Mutating a nanobody against a Campylobacter HTH domain protein

Target, an HTH domain protein from Campylobacter: MDPKDFLASHDIAPTALRVQIVQILSEKKCPVSYDELVEQTGANKTTIYRNIALLEEKNLIITSENNHKSFYELTDGAKAYFVCESCHKMEEISMPALSQKNVKSVLVRGLCEKCGG

Starting nanobody, numbered sequentially along the chain: QVQLVESGGGLVQAGGSLRLSCTASGRTLNDMNVAWFRQAPGKEREFLATVNFADGKTYYMDSVKGRFTISRDKGKNTVYLQMDSLKPEDTAVYYCTAYPNDDDAEEYWGQGTQVTVSS

Backbone model:
């Protein structure tokens, strides 16, 4: 995916930071935390928040919550994740069989092998 | 207003190294994030690496991690990109950009420097 064209085609000015955010989200195998975006871009929290809010308004990202922290992923490519309730490690898993249509994401909670699963 | 000037590009053989510089004038980079992008022929601009100029914290995309190193010199108001183990696919125009850590709507771009890696 070309982040600049993606942003421009949705009427969002493709600033350097926005291209950085989209590129990071497209490379990661799992949802990316708010804190990780701050760390990986070097922008401060308020600036990240403002840009995330814009992307949410345009329906370009999916927001989820894990352990009282916000996580973000691009809306394309519905995915399933396992989340350990003890260590909070998140791993992509095969999409389970579901009767619902148009599923955007699936979270499965439990304990990983290290934590007793 | 900030003006950014890239330098250090050129022709290099595969496996070689180059160091790019991005020097700012008109304003200190102290409250800014500085990033390197590149644009290969026929492709769109690609983000590579960033540094927070004040504290020196860095991030690299996986495509360049381990080969490229971003750094800064506060006294010279300059950011560098050390490029090692260069490959023909690294051939591109390299751009630096800077924006305040708290206001990404105010961003500046250099004019770019050409890097050509021959096989």
């Amino acid at each position: 995916m070309d982040p600049k064209d993606f942003l421009a085609s949705h009427d969002i000015a493709p600033t350097a930071l926005r291209v950085q955010i989209v590129q990071i989200l497209s490379e990661k195998k799992c949802p990316v935390s708010y804190d990780e975006l701050v760390e990986q871009t070097g922008a401060n929290k308020t600036t990240i928040y403002r840009n995330i809010a814009l992307l949410e308004e345009k329906n370009l990202i999916i927001t989820s919550e894990n352990n009282h922290k916000s996580f973000y992923e691009l809306t394309d490519g519905a995915k399933a994740y396992f989340v350990c309730e003890s260590c909070h490690k998140m791993e992509e898993i095969s999409m389970p069989a579901l009767s619902q249509k148009n599923v955007k994401s699936v979270l499965v909670r439990g304990l990983c092998e290290k934590c007793g699963g | 207003q900030v003006q950014l000037v890239e330098s250090g590009g050129g022709l290099v053989q595969a496996g070689g190294s180059l160091r790019l510089s991005c020097t700012a004038s008109g304003r200190t980079l102290n409250d800014m994030n500085v990033a390197w992008f590149r644009q290969a022929p026929g492709k769109e601009r690609e983000f590579l690496a960033t540094v927070n100029f004040a504290d020196g914290k860095t991030y690299y995309m996986d495509s360049v991690k381990g080969r490229f190193t971003i750094s800064r010199d506060k006294g010279k108001n300059t950011v560098y990109l050390q490029m090692d183990s260069l490959k023909p696919e690294d051939t591109a125009v390299y751009y630096c950009t800077a924006y305040p850590n708290d206001d990404d709507a105010e961003e500046y771009w250099g004019q770019g420097t050409q890097v050509t890696v021959s096989s």

All structures and binding effects described here are computed, and none has been measured.

1. What happens when the nanobody receives Y59N in CDR2 and D102G in CDR3? Prediction: affinity falls, and the starting design remains the baseline. Y59 rests against target I24 and Q40, while the D102 backbone hydrogen bonds to target T47. The mutant cannot be placed reliably on the target. Glycine keeps the backbone bonding groups but may loosen the loop; with both mutations present, neither can be singled out.

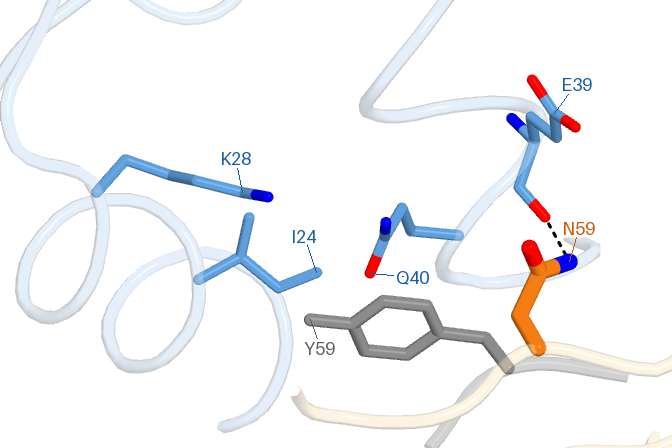
Y59N near target I24, K28, E39 and Q40, with the old side chain gray, the new one orange and target residues blue. Here and below, any dashes link polar atoms that lie close in one sampled model; the text goes by what most predictions agree on, which may be fewer bonds.

2. How does Y99W, in CDR3, affect binding? Prediction: it is deleterious. Y99 lies against target A16 and L17 and hydrogen bonds to Q20, all in a helix. With tryptophan, the binding mode becomes uncertain. The larger ring lacks tyrosine's hydroxyl and probably cannot reproduce that combination of fit and polar contact.

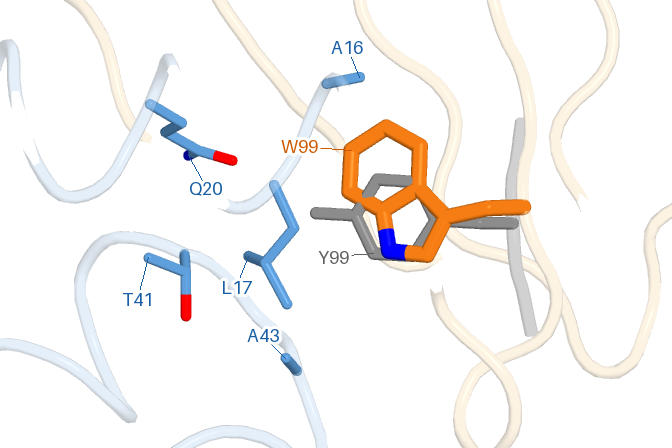
Y99W with target A16, L17, Q20, T41 and A43.

3. What follows from pairing N101T with D104G in CDR3? Prediction: the pair hurts, so neither is kept. The N101 backbone bonds to target N44 and T47. D104 contacts target L17 and T47, hydrogen bonds to N51 and forms a salt bridge with R50. No dependable complex emerges for the mutant. Removing the aspartate side chain is a plausible cause, though this pair does not isolate it.

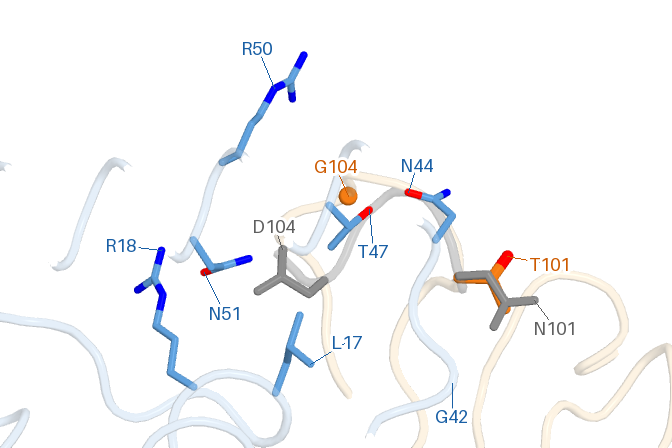
N101T/D104G among target L17, R18, G42, N44, T47, R50 and N51.

4. What does Y59G do in CDR2? Prediction: affinity rises, and this mutant becomes the baseline. Glycine gives up the ring's packing against target I24 and Q40 and only grazes E39 and Q40. However, nanobody T50 gains a hydrogen bond to the target T41 backbone, and nanobody D62 no longer sits near the like charge of target E27. Removing the ring may let this side of the nanobody settle more favorably.

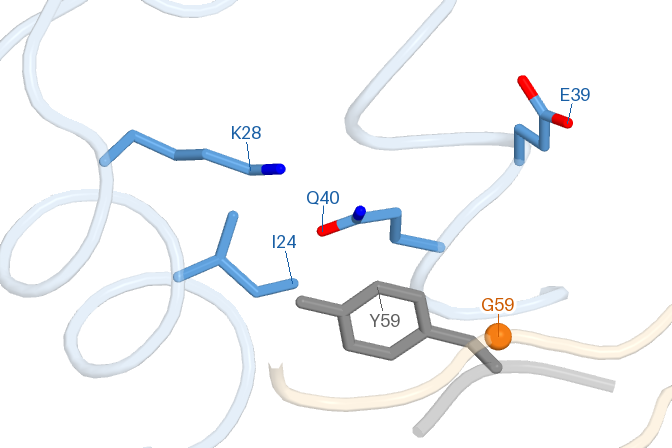
Y59G beside target I24, K28, E39 and Q40.

5. How does the nanobody respond to N33R in CDR1 together with G59K? Prediction: affinity falls sharply. In the baseline, N33 lies against target G42 and bonds to its backbone, while G59 hardly reaches the target. The mutant has no trustworthy placement. Either long, positive side chain could crowd the interface, and their effects cannot be separated.

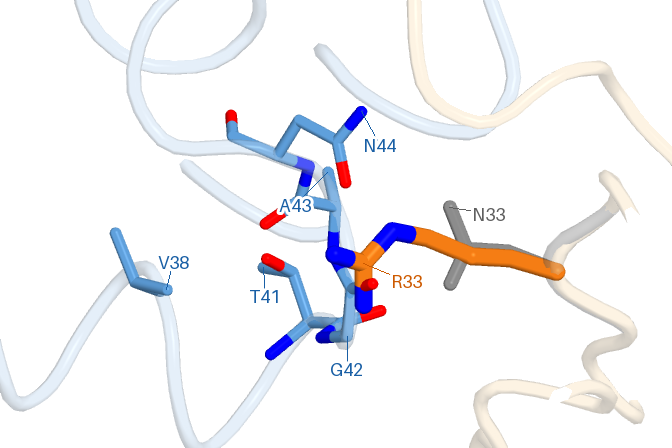
N33R, laid onto the earlier design's pose, near target V38, T41, G42, A43 and N44.

6. What about N33W on its own? Prediction: it is strongly deleterious. The contact and hydrogen bond that N33 makes with target G42 give way to an unresolved binding mode. Glycine has no side chain, so the nanobody meets the target's loop backbone directly here, which probably leaves too little room for tryptophan.

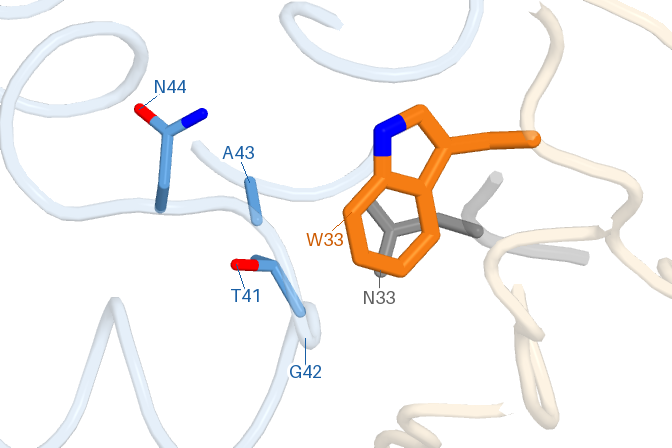
N33W facing target T41, G42, A43 and N44.

7. What is the effect of N101T alone? Prediction: it is beneficial and joins Y59G in the baseline. Threonine keeps the same backbone hydrogen bonds to target N44 and T47, and nanobody D102 loses a backbone bond to target R50, so the contacts do not explain the gain. A branched side chain might steady the loop. The result also points toward D104G as the liability in mutant 3, although the baseline differed.

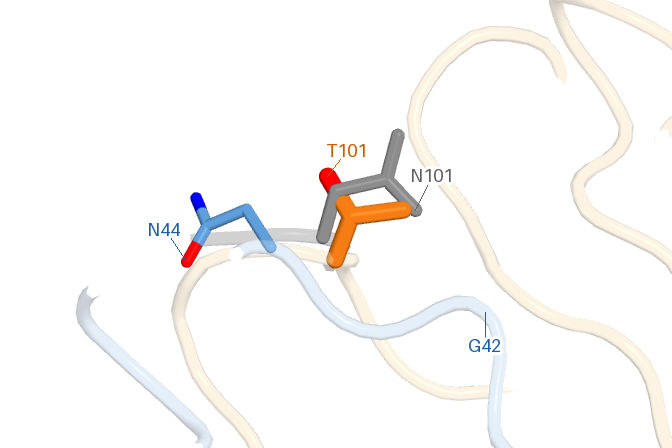
N101T next to target G42 and N44.

8. How does E107P, in CDR3, fare? Prediction: it hurts badly. E107 rests on target T15 and hydrogen bonds to the backbone of A16, at the start of a helix, where exposed amide groups welcome an acidic side chain. The proline mutant yields no credible complex. Proline cannot make that side-chain bond and may also distort CDR3.

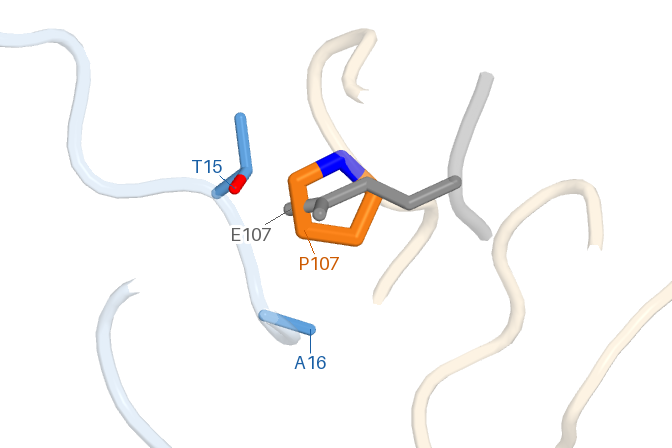
E107P with target T15 and A16.

9. What comes of combining T101I and D104Q? Prediction: affinity drops. I101 keeps the backbone bond to target T47 but loses the one to N44. Q104 touches only target L17, giving up aspartate's contact with T47, hydrogen bonds to T15 and N51, and salt bridge to R50. Nanobody N33 also leaves target G42. A new bond from nanobody D102 to target N44 apparently cannot compensate.

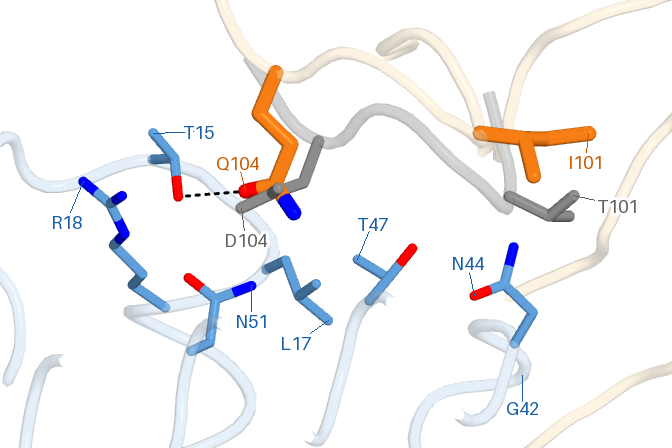
T101I/D104Q among target T15, L17, R18, G42, N44, T47 and N51.

10. What if G59Y restores the original tyrosine? Prediction: the reversal is deleterious, so glycine stays. The ring again meets target I24 and Q40, and nanobody E44 gains contact with target K4. But nanobody T50 and N52 lose their bonds to the backbone of target T41 and G42, and nanobody D62 returns to the vicinity of target E27. This mirrors mutant 4, suggesting that the ring's packing costs better interactions nearby.

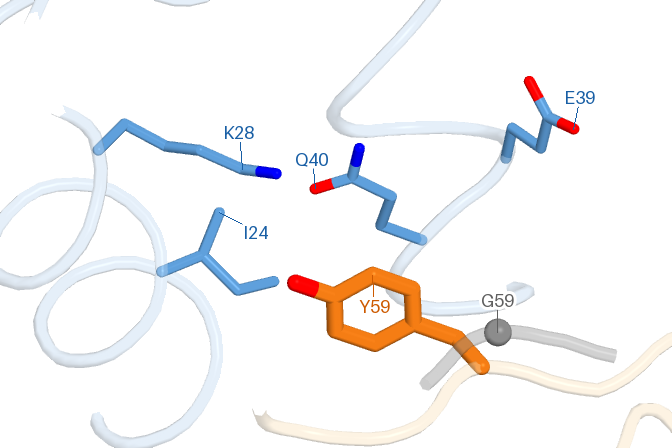
G59Y beside target I24, K28, E39 and Q40.

11. How does N52W change things in CDR2? Prediction: a large loss of affinity results. N52 hydrogen bonds to the backbone of target G42, and with tryptophan the nanobody finds no well-defined position. As at position 33, a bulky ring seems poorly suited to the close approach to this target loop.

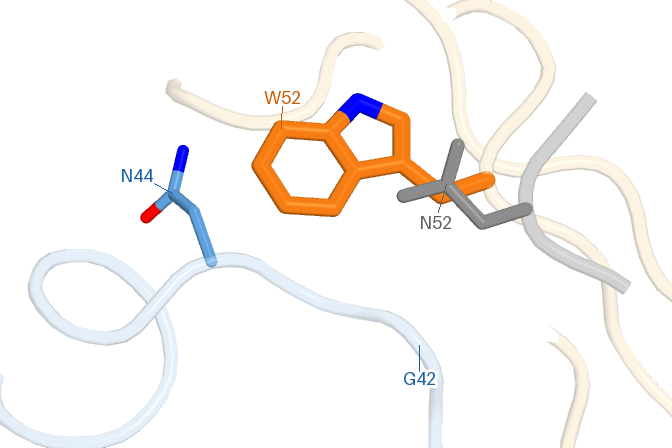
N52W near target G42 and N44.

12. What does T50Q, also in CDR2, bring? Prediction: it is highly deleterious. T50 sits against target T41 and bonds to its backbone; the mutant's arrangement on the target is uncertain. Glutamine can also form hydrogen bonds, but its polar group lies farther out and probably overshoots a partner that threonine just reaches.

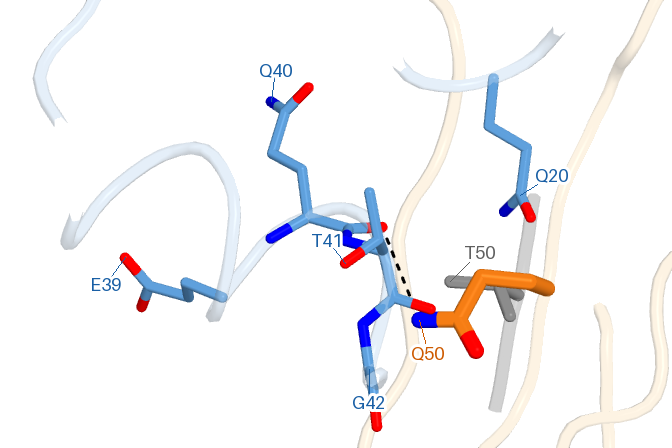
T50Q with target Q20, E39, Q40, T41 and G42.

13. What happens with D104Q alone? Prediction: affinity declines. Glutamine holds no persistent contact, whereas aspartate engages target T15, L17, T47, R50 and N51. Nanobody N33 also loses target G42, and T101 loses its backbone bond to target N44. Similar losses appear in mutant 9, so they need not stem from isoleucine. The short, charged aspartate seems to position more than its own stretch of loop.

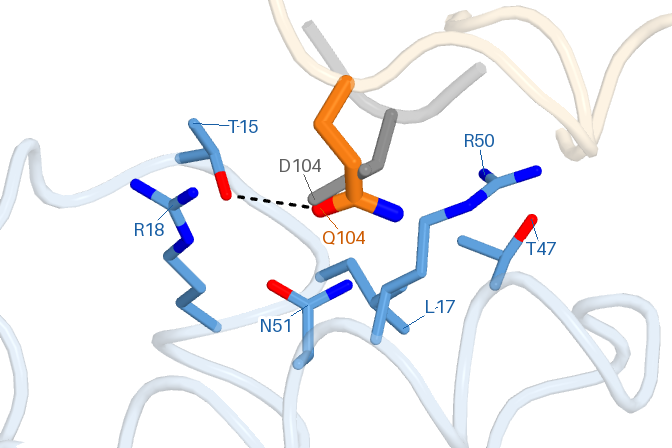
D104Q among target T15, L17, R18, T47, R50 and N51.

14. What is the outcome of N33A in CDR1? Prediction: it helps and is carried into the baseline. Alanine still touches target G42, without the hydrogen bond. Nanobody F47 gains contact with target I24, while Y99 trades packing on target L17 for Q20 and bonds to the T41 backbone, which nanobody T50 stops doing. Together with the arginine and tryptophan mutants, this suggests that small size matters more here than hydrogen bonding.

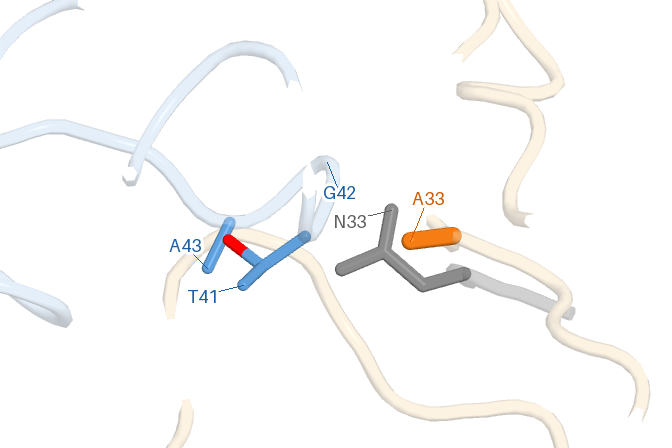
N33A facing target T41, G42 and A43.

15. And Y99A, in CDR3? Prediction: affinity falls steeply. Y99 now leans on target Q20 and hydrogen bonds to both Q20 and the T41 backbone. Alanine can reach neither in the same way, and no reliable complex is obtained. Since tryptophan is also unfavorable, the site appears to need tyrosine's particular size and hydroxyl.

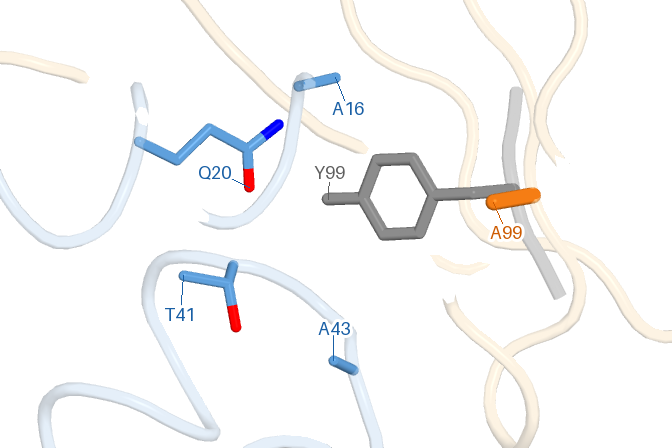
Y99A with target A16, Q20, T41 and A43.

16. How does E107M compare with the baseline? Prediction: it is deleterious. Methionine lies against target T15 and A16 but lacks glutamate's hydrogen bond to the A16 backbone. Nanobody D104 also loses its salt bridge to target R50. Nonpolar contact seems an inadequate substitute for an acceptor at the start of this helix.

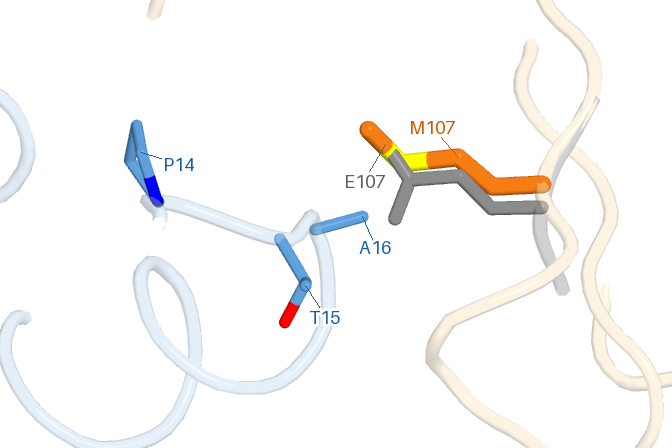
E107M beside target P14, T15 and A16.

17. What do A35P in CDR1 and D103N in CDR3 do together? Prediction: affinity rises, and both enter the baseline. Proline presses against target Q20, which alanine only brushes, while position 103 stays at the fringe of target T47 and R50. Nanobody T50 regains its bond to the target T41 backbone, and Y99 returns to target L17. Nanobody F37 and Y99 lose packing on Q20, and D104 loses its R50 salt bridge. Proline may fill the space better, but neither mutation is tested alone.

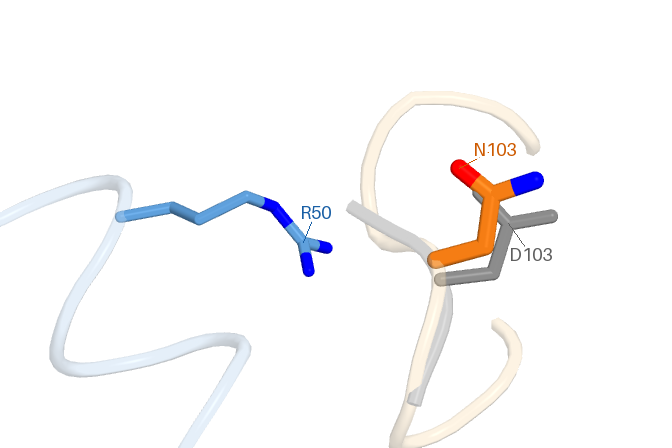
D103N near target R50.

18. What results from E107R? Prediction: it hurts. Arginine bonds to the backbone of target P14, abandoning glutamate's contact with T15 and its bond to the A16 backbone. Arginine donates hydrogen bonds rather than accepting them, and positive charge is a poor match for the start of a helix. Like proline and methionine, it probably cannot fill glutamate's role.

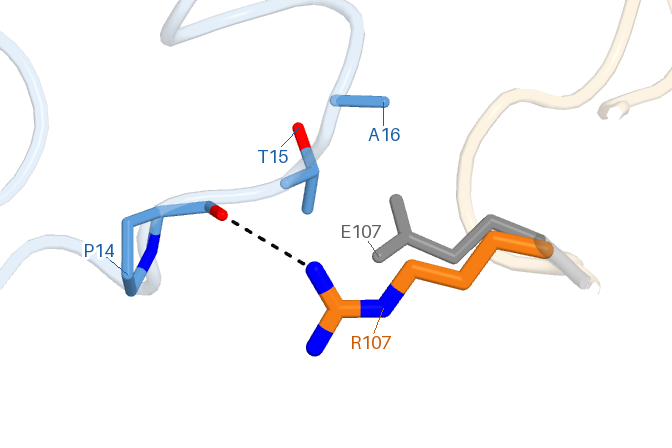
E107R beside target P14, T15 and A16.

19. What difference does T101V make? Prediction: it is roughly neutral, and the baseline keeps threonine. Valine preserves the contact with target A43 and the backbone bonds to N44 and T47, adding some packing against N44. The two side chains have nearly the same shape, so threonine's hydroxyl appears dispensable.

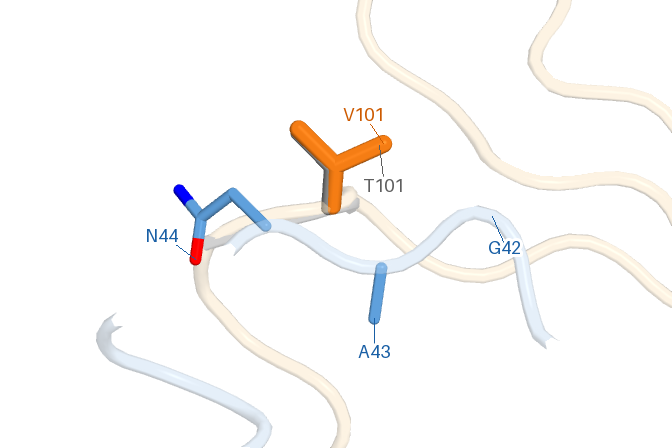
T101V with target G42, A43 and N44.

The best design overall is mutant 17, which carries N33A/A35P/Y59G/N101T/D103N. Its modelled interface is confident, and its predicted binding is far better than that of the starting nanobody.

Final nanobody: QVQLVESGGGLVQAGGSLRLSCTASGRTLNDMAVPWFRQAPGKEREFLATVNFADGKTGYMDSVKGRFTISRDKGKNTVYLQMDSLKPEDTAVYYCTAYPTDNDAEEYWGQGTQVTVSS

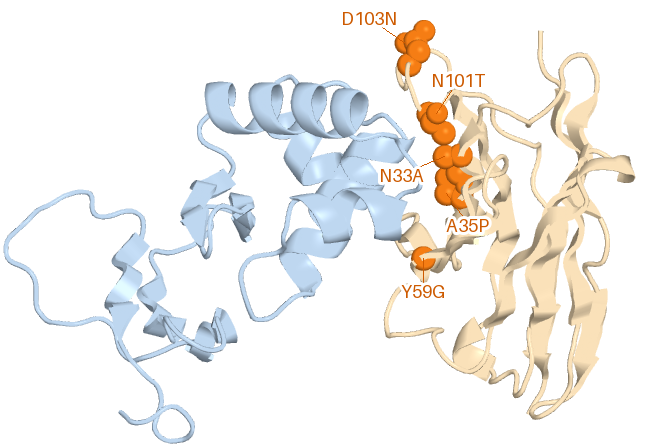
The whole final complex, with the target pale blue, the nanobody pale orange and side chains that differ from the start as orange spheres.

The predictions favor a binder that fits closely against the target backbone from T41 to N44. On the nanobody, that means a small A33, short polar side chains at T50 and N52, and a compact branched residue, threonine or valine, at 101, where the backbone does the bonding. Glycine is preferred to tyrosine at 59. P35 and N103 are favored as a pair.

Against the target helix carrying A16, L17 and Q20, the predictions favor Y99, with its ring and hydroxyl. Nanobody framework residues F37, F47, M61 and W109 add packing along this face, though none is varied here. Acidic side chains are preferred at nanobody E107, which bonds to the target A16 backbone, and D104, which meets target L17, T47 and N51 even without its salt bridge to R50.

The changes to avoid, by these predictions, are bulk at nanobody positions 33 and 52, extra length at 50, a larger or smaller replacement for Y99, and loss of the carboxylate at 104 or 107.